The nanobody covered a patch of β-strands and adjoining loops on its target, a DUF4397 domain-containing protein from Mucilaginibacter. This surface was rich in small residues, particularly threonine, serine and glycine, with tyrosines among them.

Target sequence: MARLFSIGVNYYNATSYTCTIQLSGPTSHTITVAPGTTGSFGPITPGQYTVGIYTTGPGTYNYHLDGGGNSPTFINNDNGHGALYSINAQDNLTVGITN

Starting nanobody: QVQLQESGGGLVMTGGSLRLSCAVSGRTSSIYVAAWFRQAPGKEREFVSGMLWNYAITYSADSVKDRFTISRDKTKNTVYLQMNSLKPEDTAVYYCAAAVTTININMRDPENYDYWGQGTQVTVSS

Predicted structure:
């Protein structure tokens, strides 16, 4: 029988634009992250999440998602759609964006 | 506790370069963010450049981002600021700062930093 554990989410926004981080899964979370801001939030329940990272800024960005294992490769966001990934989160996540 | 000590300041001509160092001692494993701030006479302390300690992800003020580079050497517990193409308006006391708090740190905000050095003077002459 699976046990419930608490894990956290570390985040950073090293861009000049505000970004939004969204997690949808066993628990749901949305945060808005100002330029130059880093921190953590939680707890989140381990399990399958869809993670969204969105910005209103123009151009392309490098997205960071690390969840204790293989991290997905990132895509650029030209139109405010951001990056959307599925991950089975069993350890602390790192979610970040850089220029 | 964390202690910070800056060095490397001095007098330099416009267009010149300086490298500032910040020696970090004490509980250095707890550092989450390191940053440089500066304060010119009669002005508020302002953010220059900062970094996430473990990822070496950097963020710099727009006025310096093409000229200044923050870096660190974890084995020497030292933070650096490489300052190129210096201008008279860069004249200030430069401070090293560190945050050990991991919740909602805005790197630009001096109130988010737990430890500060004493400062080193940088003077850029015409």
């Amino acid at each position: 029988m699976a046990r419930l554990f608490s894990i956290g989410v570390n985040y950073y926004n090293a861009t000049s634009y505000t970004c939004t981080i969204q997690l949808s899964g066993p628990t749901s979370h949305t945060i808005t992250v100002a330029p130059g801001t880093t921190g953590s939030f939680g707890p989140i329940t381990p399990g399958q999440y869809t993670v969204g990272i969105y910005t209103t800024g123009p151009g392309t960005y490098n997205y960071h998602l690390d969840g204790g294992g293989n991290s997905p490769t990132f895509i650029n966001n030209d139109n405010g759609h951001g990056a959307l990934y599925s991950i089975n989160a069993q350890d602390n996540l790192t979610v970040g964006i850089t220029n | 506790q964390v202690q910070l000590q800056e060095s490397g300041g001095g007098l330099v001509m416009t267009g010149g370069s300086l490298r500032l160092s910040c020696a970090v001692s004490g509980r250095t494993s707890s550092i989450y963010v390191a940053a440089w701030f500066r304060q010119a006479p009669g002005k508020e302390r302002e953010f220059v450049s900062g970094m996430l300690w473990n990822y070496a992800i950097t963020y710099s003020a727009d006025s310096v981002k093409d000229r200044f580079t923050i870096s660190r050497d974890k084995t020497k517990n030292t933070v650096y600021l490489q300052m190129n193409s210096l201008k008279p308006e860069d004249t200030a006391v430069y401070y090293c700062a560190a945050a050990v708090t991991t919740i909602n740190i805005n790197m630009r905000d001096p109130e988010n930093y737990d430890y500060w050095g004493q400062g080193t003077q940088v003077t850029v002459s015409s």

Residues were numbered sequentially along each chain, not by an antibody scheme. In the starting model, binder CDR3 ran alongside target residues P35 to S40, with T102, I105 and M107 forming backbone hydrogen bonds to target S40, T38 and G36, respectively. Binder Y32, in CDR1, reached the same strand, while CDR2 lay against target Y12 and its surroundings.

All structures and all shifts in binding came from computation, and none was checked experimentally. Each step introduced mutations into the best binder design so far, called the template.

## Step 1: T102F, N104Y, R108Y

Three aromatic mutations in CDR3, T102F, N104Y and R108Y, gave a far poorer predicted binder than the starting design. T102 had paired with the backbone of target S40, N104 had grazed that strand, and R108 had hydrogen-bonded to the backbone of target P35. The variant could not be placed reliably, so crowding by the rings remained only a possibility.

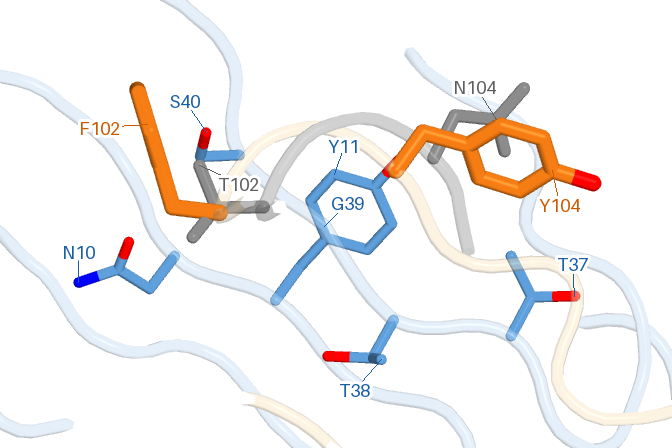
T102F and N104Y superposed on the earlier pose near target Y11 and T37 to S40, with old side chains gray, new ones orange and target residues blue. Only one of the repeated predictions is pictured each time, with dashes for its possible hydrogen bonds; the discussion ignores those that don't recur across predictions.

## Step 2: I57V, I103E, I105V

With I57V in CDR2 and I103E and I105V in CDR3, predicted affinity rose, and the variant became the template. E103 made a backbone hydrogen bond with target S40, which isoleucine had only brushed. V57 still rested on target Y12 but lost target T98, and V105 kept its backbone bond to target T38 without the former packing. Better strand pairing may have outweighed these losses, although no mutation was isolated.

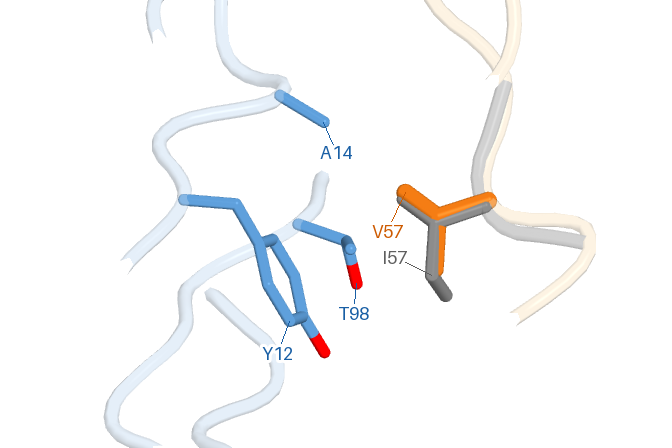
I57V beside target Y12, A14 and T98.

## Step 3: Y32S, Y55Q, R108I

Y32S, Y55Q and R108I, one in each CDR, together came out behind in the prediction. S32 lost the tyrosine's hydrogen bonds to target T38 and G39, Q55 only skimmed target H64 and T94, where the ring had packed, and I108 no longer held target P35. Any of these losses could have contributed.

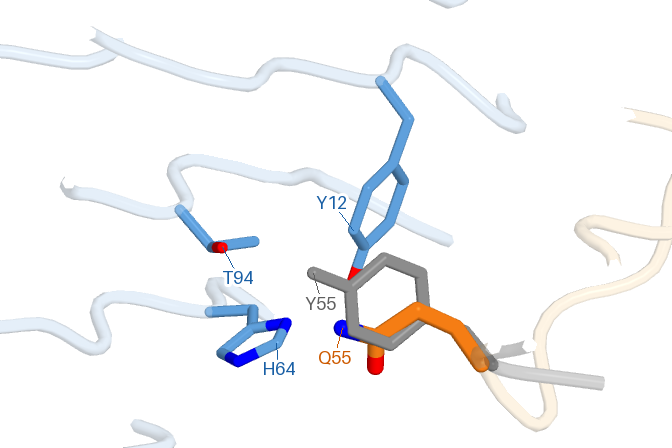
Y55Q with target Y12, H64 and T94.

## Step 4: V57W

V57W alone sharply reduced predicted binding. This CDR2 valine had sat against target Y12, and with tryptophan no dependable complex emerged. Because both isoleucine and valine had fitted, the indole was probably too large for the space.

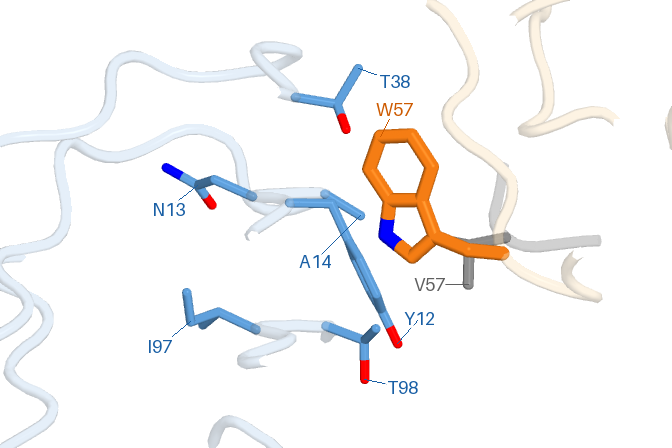
V57W among target Y12, A14, T38 and T98.

## Step 5: V33E, N106S, R108Y

A variant carrying V33E in CDR1 with N106S and R108Y in CDR3 underperformed badly in silico. V33 had lain at the margin of target T38, N106 had brushed target P35 to T37, and R108 had both bonded to and leaned on target P35. The new arrangement was uncertain, though a charge in place of a possibly sheltered valine was one plausible cost.

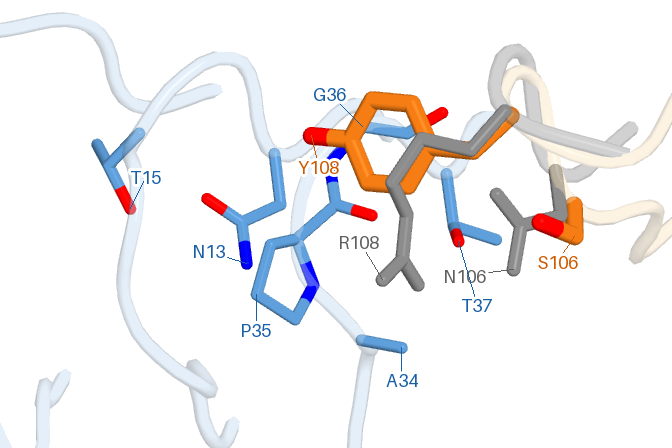
R108Y and N106S overlaid on the earlier pose near target A34 to T37.

## Step 6: Y32L, V33I, M107D

After Y32L and V33I in CDR1 and M107D in CDR3, predicted affinity fell steeply. No trustworthy pose was obtained. Leucine lacks the hydroxyl that Y32 offered to target T38 and G39, and aspartate would be expected to substitute poorly for a nonpolar methionine lying over target G36.

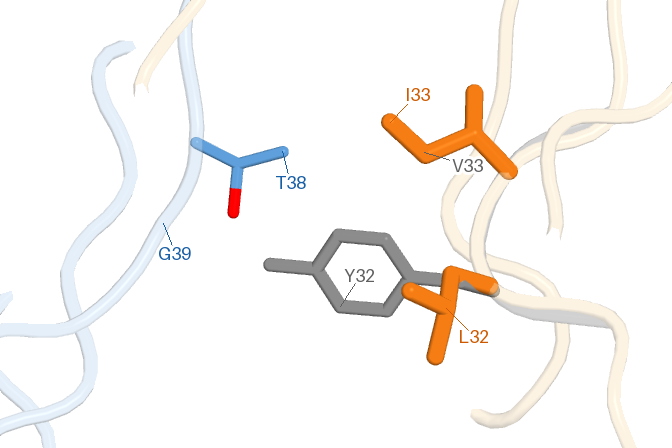
Y32L and V33I overlaid on the earlier pose beside target T38 and G39.

## Step 7: Y55R

The single CDR2 mutation Y55R improved predicted binding and was carried forward. Tyrosine had lain against target H64 and T94 and hydrogen-bonded to the latter. Arginine hydrogen-bonded to both, stayed against target T94 and formed a salt bridge with target D66. The gain most likely came from a long, positive side chain reaching this carboxylate.

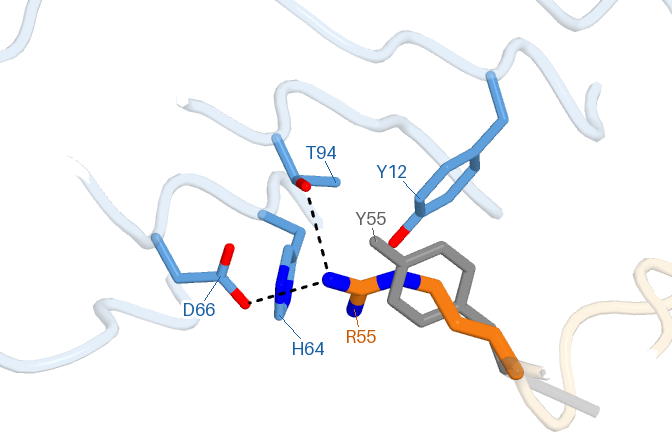
Y55R with target Y12, H64, D66 and T94.

## Step 8: V57T, T102I, E103I

Combining V57T in CDR2 with T102I and E103I in CDR3 left the design far behind in the prediction. In the template's model, V57 rested on target Y12, while T102 and E103 only skirted target S40. The variant had no reliable placement. A hydroxyl against the tyrosine ring, or added bulk beside the strand, might have been responsible.

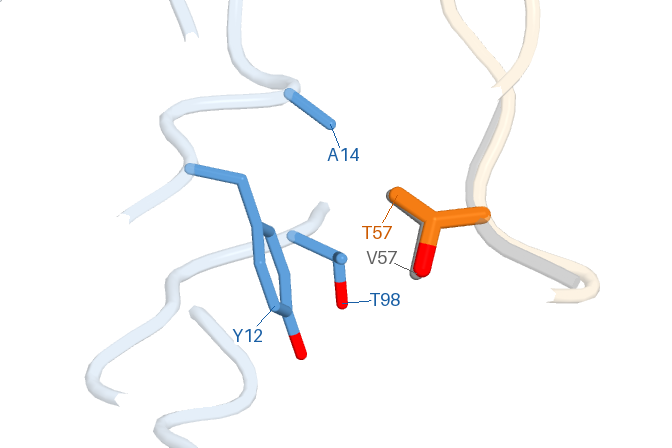
V57T superposed on the earlier pose near target Y12, A14 and T98.

## Step 9: A56G, T101N, N104H

A56G in CDR2, together with T101N and N104H in CDR3, outperformed the template in silico, and all three were retained. Positions 56 and 101 had no persistent target contact before or after. H104, like the asparagine, lightly touched target Y11 and T37 to G39. The contacts did not explain the gain.

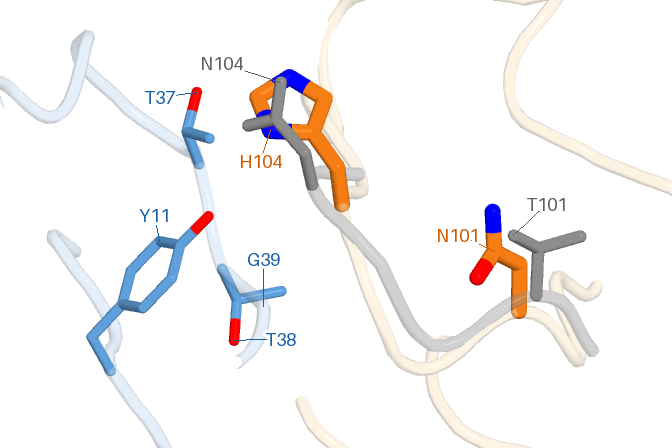
N104H and T101N with target Y11 and T37 to G39.

## Step 10: T58M, H104N, N106Y

T58M in CDR2, with the reversion H104N and N106Y in CDR3, made a much poorer predicted binder. N104 gained a hydrogen bond to target Y11, and positions 58 and 106 stayed peripheral. Elsewhere, E103 lost its backbone bond with target S40 and R108 its bond to target P35, suggesting that CDR3 had loosened at both ends of the paired segment.

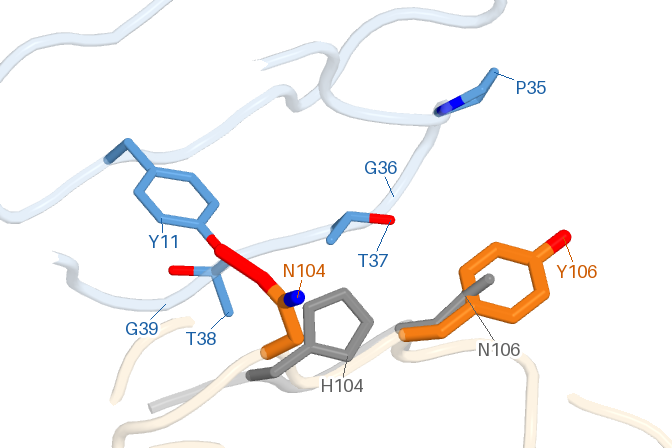
H104N and N106Y alongside target Y11 and P35 to G39.

## Step 11: Y32Q, H104L, R108L

When Y32Q in CDR1 was joined by H104L and R108L in CDR3, predicted binding was greatly reduced. L104 settled against target T37, but Q32 lost hold of target T38 and G39, and L108 could not replace arginine's bond to target P35. Y59 also left target P35, and T102 lost its pairing with target S40. The new nonpolar contact apparently could not offset this wider disruption.

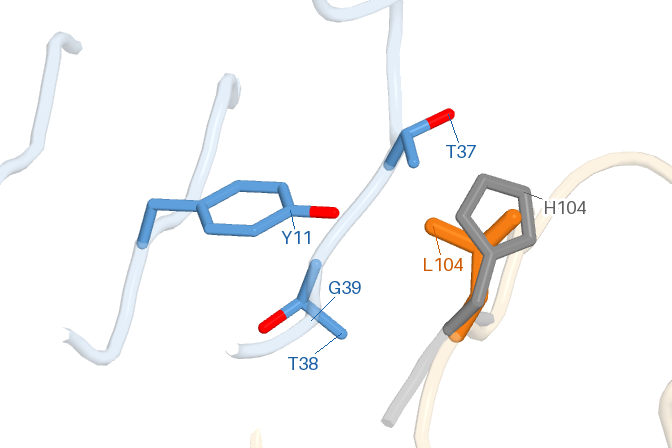
H104L near target Y11 and T37 to G39.

## Step 12: I31V

I31V, in CDR1, left predicted binding essentially unchanged and was not adopted. Neither side chain steadily engaged the target. The hydrogen bond from R108 to target P35 disappeared, implying that it mattered little by itself.

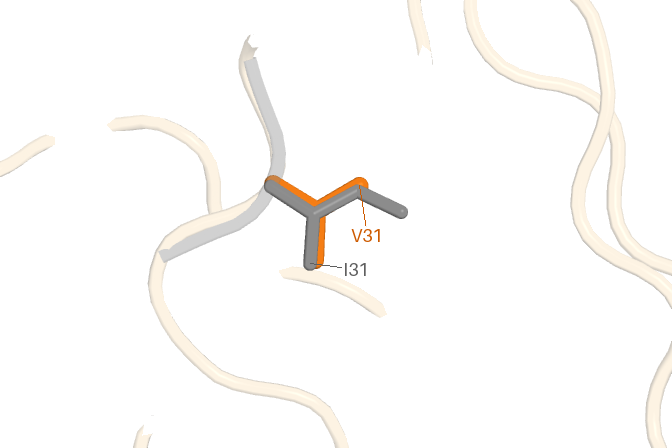
I31V, with no target residue near enough to be drawn.

## Step 13: V105G

With V105G in CDR3, predicted affinity fell markedly. Glycine preserved the backbone bond with target T38, and H104 came to rest on target G39, but Y32 lost its contacts with target T38 and G39. The valine side chain may therefore have braced the neighbouring loops and restrained CDR3, which flexible glycine would do poorly.

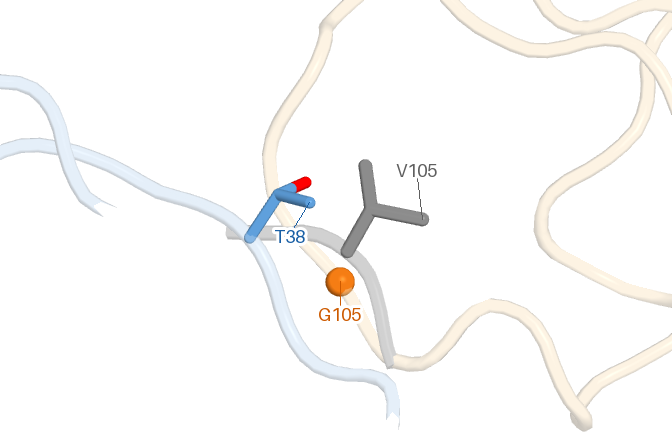
V105G beside target T38.

## Step 14: N54D, V100T, P110E

N54D in CDR2, with V100T and P110E in CDR3, came out about level in the prediction, and the template was kept. None of these positions had lasting contact with the target in either design, which probably explained the tolerance for added polarity and negative charge.

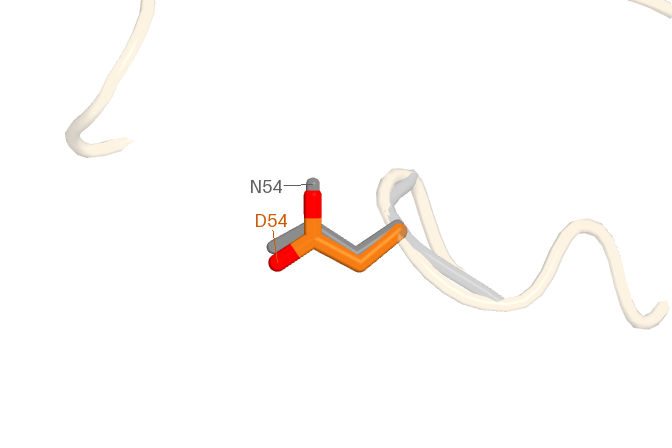
N54D, with no target residue within drawing range.

## Step 15: Y32N, L52F, T58E

Y32N in CDR1, combined with L52F and T58E in CDR2, underperformed in silico. N32 kept only a faint contact with target T38, and E58 remained at the edge of target A14. F52 extended leucine's packing on target Y12 and T38 to target N13, A14, G36 and T37. This broader contact may have reflected crowding, but the mutations' effects could not be separated.

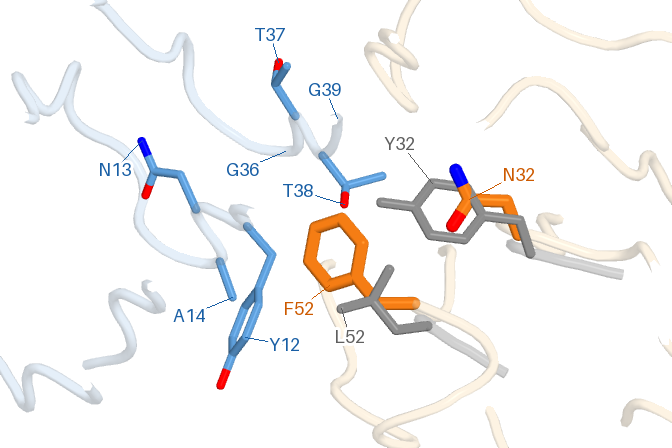
L52F and Y32N with target Y12 to A14 and G36 to G39.

## Step 16: V57T, N106H, M107Q

The design with V57T in CDR2 and N106H and M107Q in CDR3 came out far behind in the prediction. Its position on the target was unresolved. N106 had been marginal, whereas V57 and M107 had covered target Y12 and G36, so making both more polar plausibly weakened the packing.

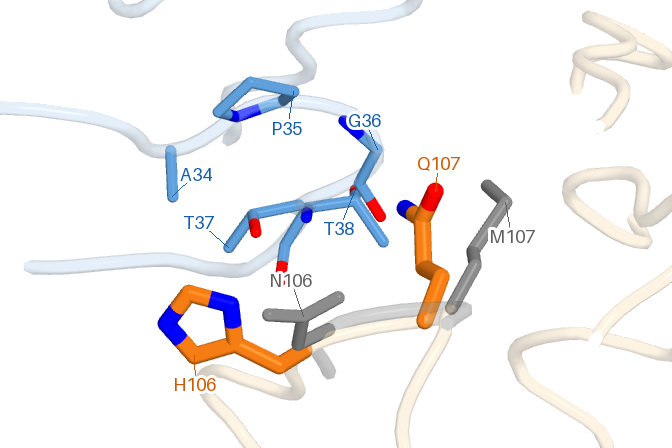
M107Q and N106H overlaid on the earlier pose along target A34 to T38.

## Step 17: V100T

Tested alone, V100T made no appreciable difference to predicted affinity and was not retained. Neither residue at this CDR3 position held a target contact, in agreement with step 14.

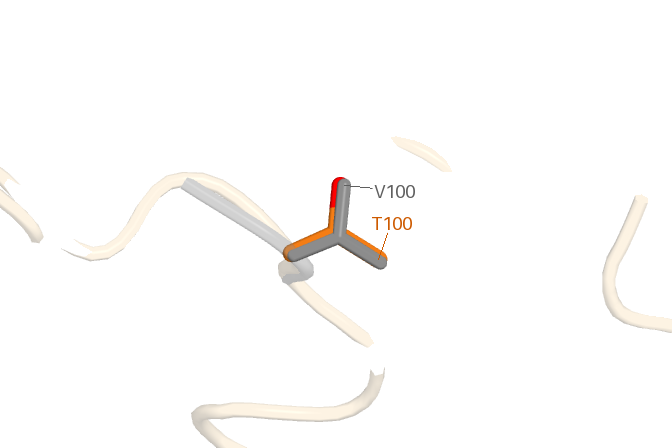
V100T, with no target residue close enough to show.

## Step 18: Y32N, T58I, T102S

Under Y32N, T58I and T102S, spread across the three CDRs, predicted binding stayed about the same, and the template stood. N32 gave up the hydrogen bonds to target T38 and G39, S102 gave up those to target S40, and I58 still only grazed target A14. The contacts did not reveal why these losses were tolerated. The result did suggest that Y32N alone had not caused the decline in step 15.

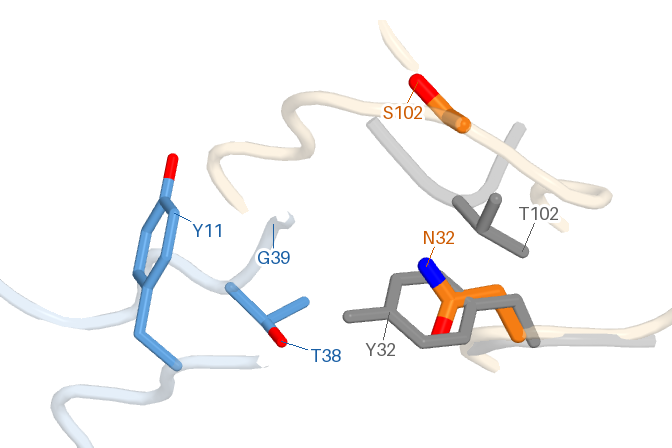
Y32N and T102S near target Y11, T38 and G39.

## Step 19: M107L

M107L, in CDR3, produced a far poorer predicted binder. Leucine retained the backbone bond with target G36 but no longer lay against that residue. The pose shifted, separating Y59 and R108 from target P35 and breaking a hydrogen bond from framework D62 to target S16. Unbranched, flexible methionine probably fitted over the glycine in a way that branched leucine could not.

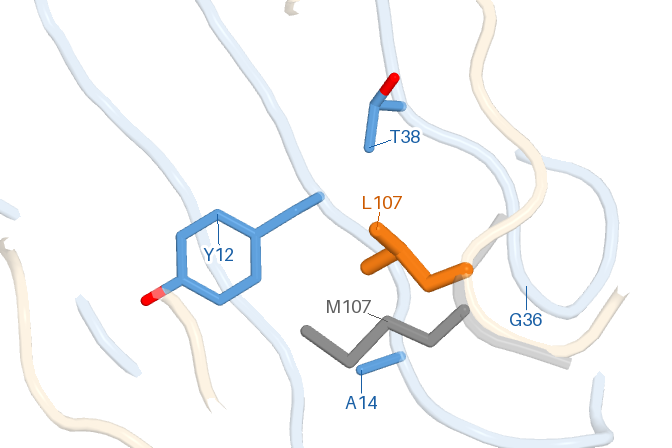
M107L with target Y12, A14, G36 and T38, the old binder superposed on the new pose.

## The resulting design

The best design was the template from step 9, carrying Y55R, A56G, I57V, T101N, I103E, N104H and I105V. It was a far better predicted binder than the starting nanobody, with a confidently modelled interface.

Final nanobody: QVQLQESGGGLVMTGGSLRLSCAVSGRTSSIYVAAWFRQAPGKEREFVSGMLWNRGVTYSADSVKDRFTISRDKTKNTVYLQMNSLKPEDTAVYYCAAAVNTEHVNMRDPENYDYWGQGTQVTVSS

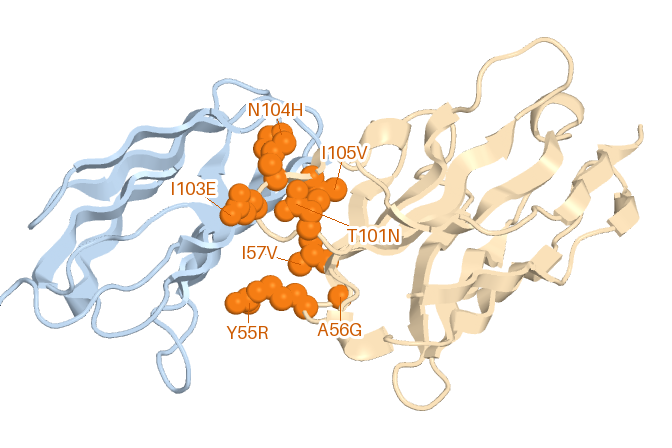
The whole final complex, with the target pale blue, the binder pale orange and side chains differing from the start as orange spheres.

The predictions favored a CDR3 paired with the target's G36 to S40 backbone through binder positions 102, 103, 105 and 107. Although these were main-chain bonds, side chains mattered: valine was preferred to glycine at 105, and methionine to leucine at 107. In CDR2, they favored arginine at 55, facing target D66, and modest aliphatic residues at 52 and 57, against target Y12. Binder Y59 and D62 engaged the target's A14 to S16 loop but were never varied.

Binder Y32 and R108 added hydrogen bonds, though neither was mutated alone and each lost those bonds in some variant without a clear penalty. Positions 31, 54, 100 and 110, away from the interface, tolerated the changes tried. The predictions argued most directly against tryptophan at 57, glycine at 105 and leucine at 107 and, from combined mutations only, against polar residues at 57 or 107 and added phenylalanine or tyrosine along the paired stretch of CDR3.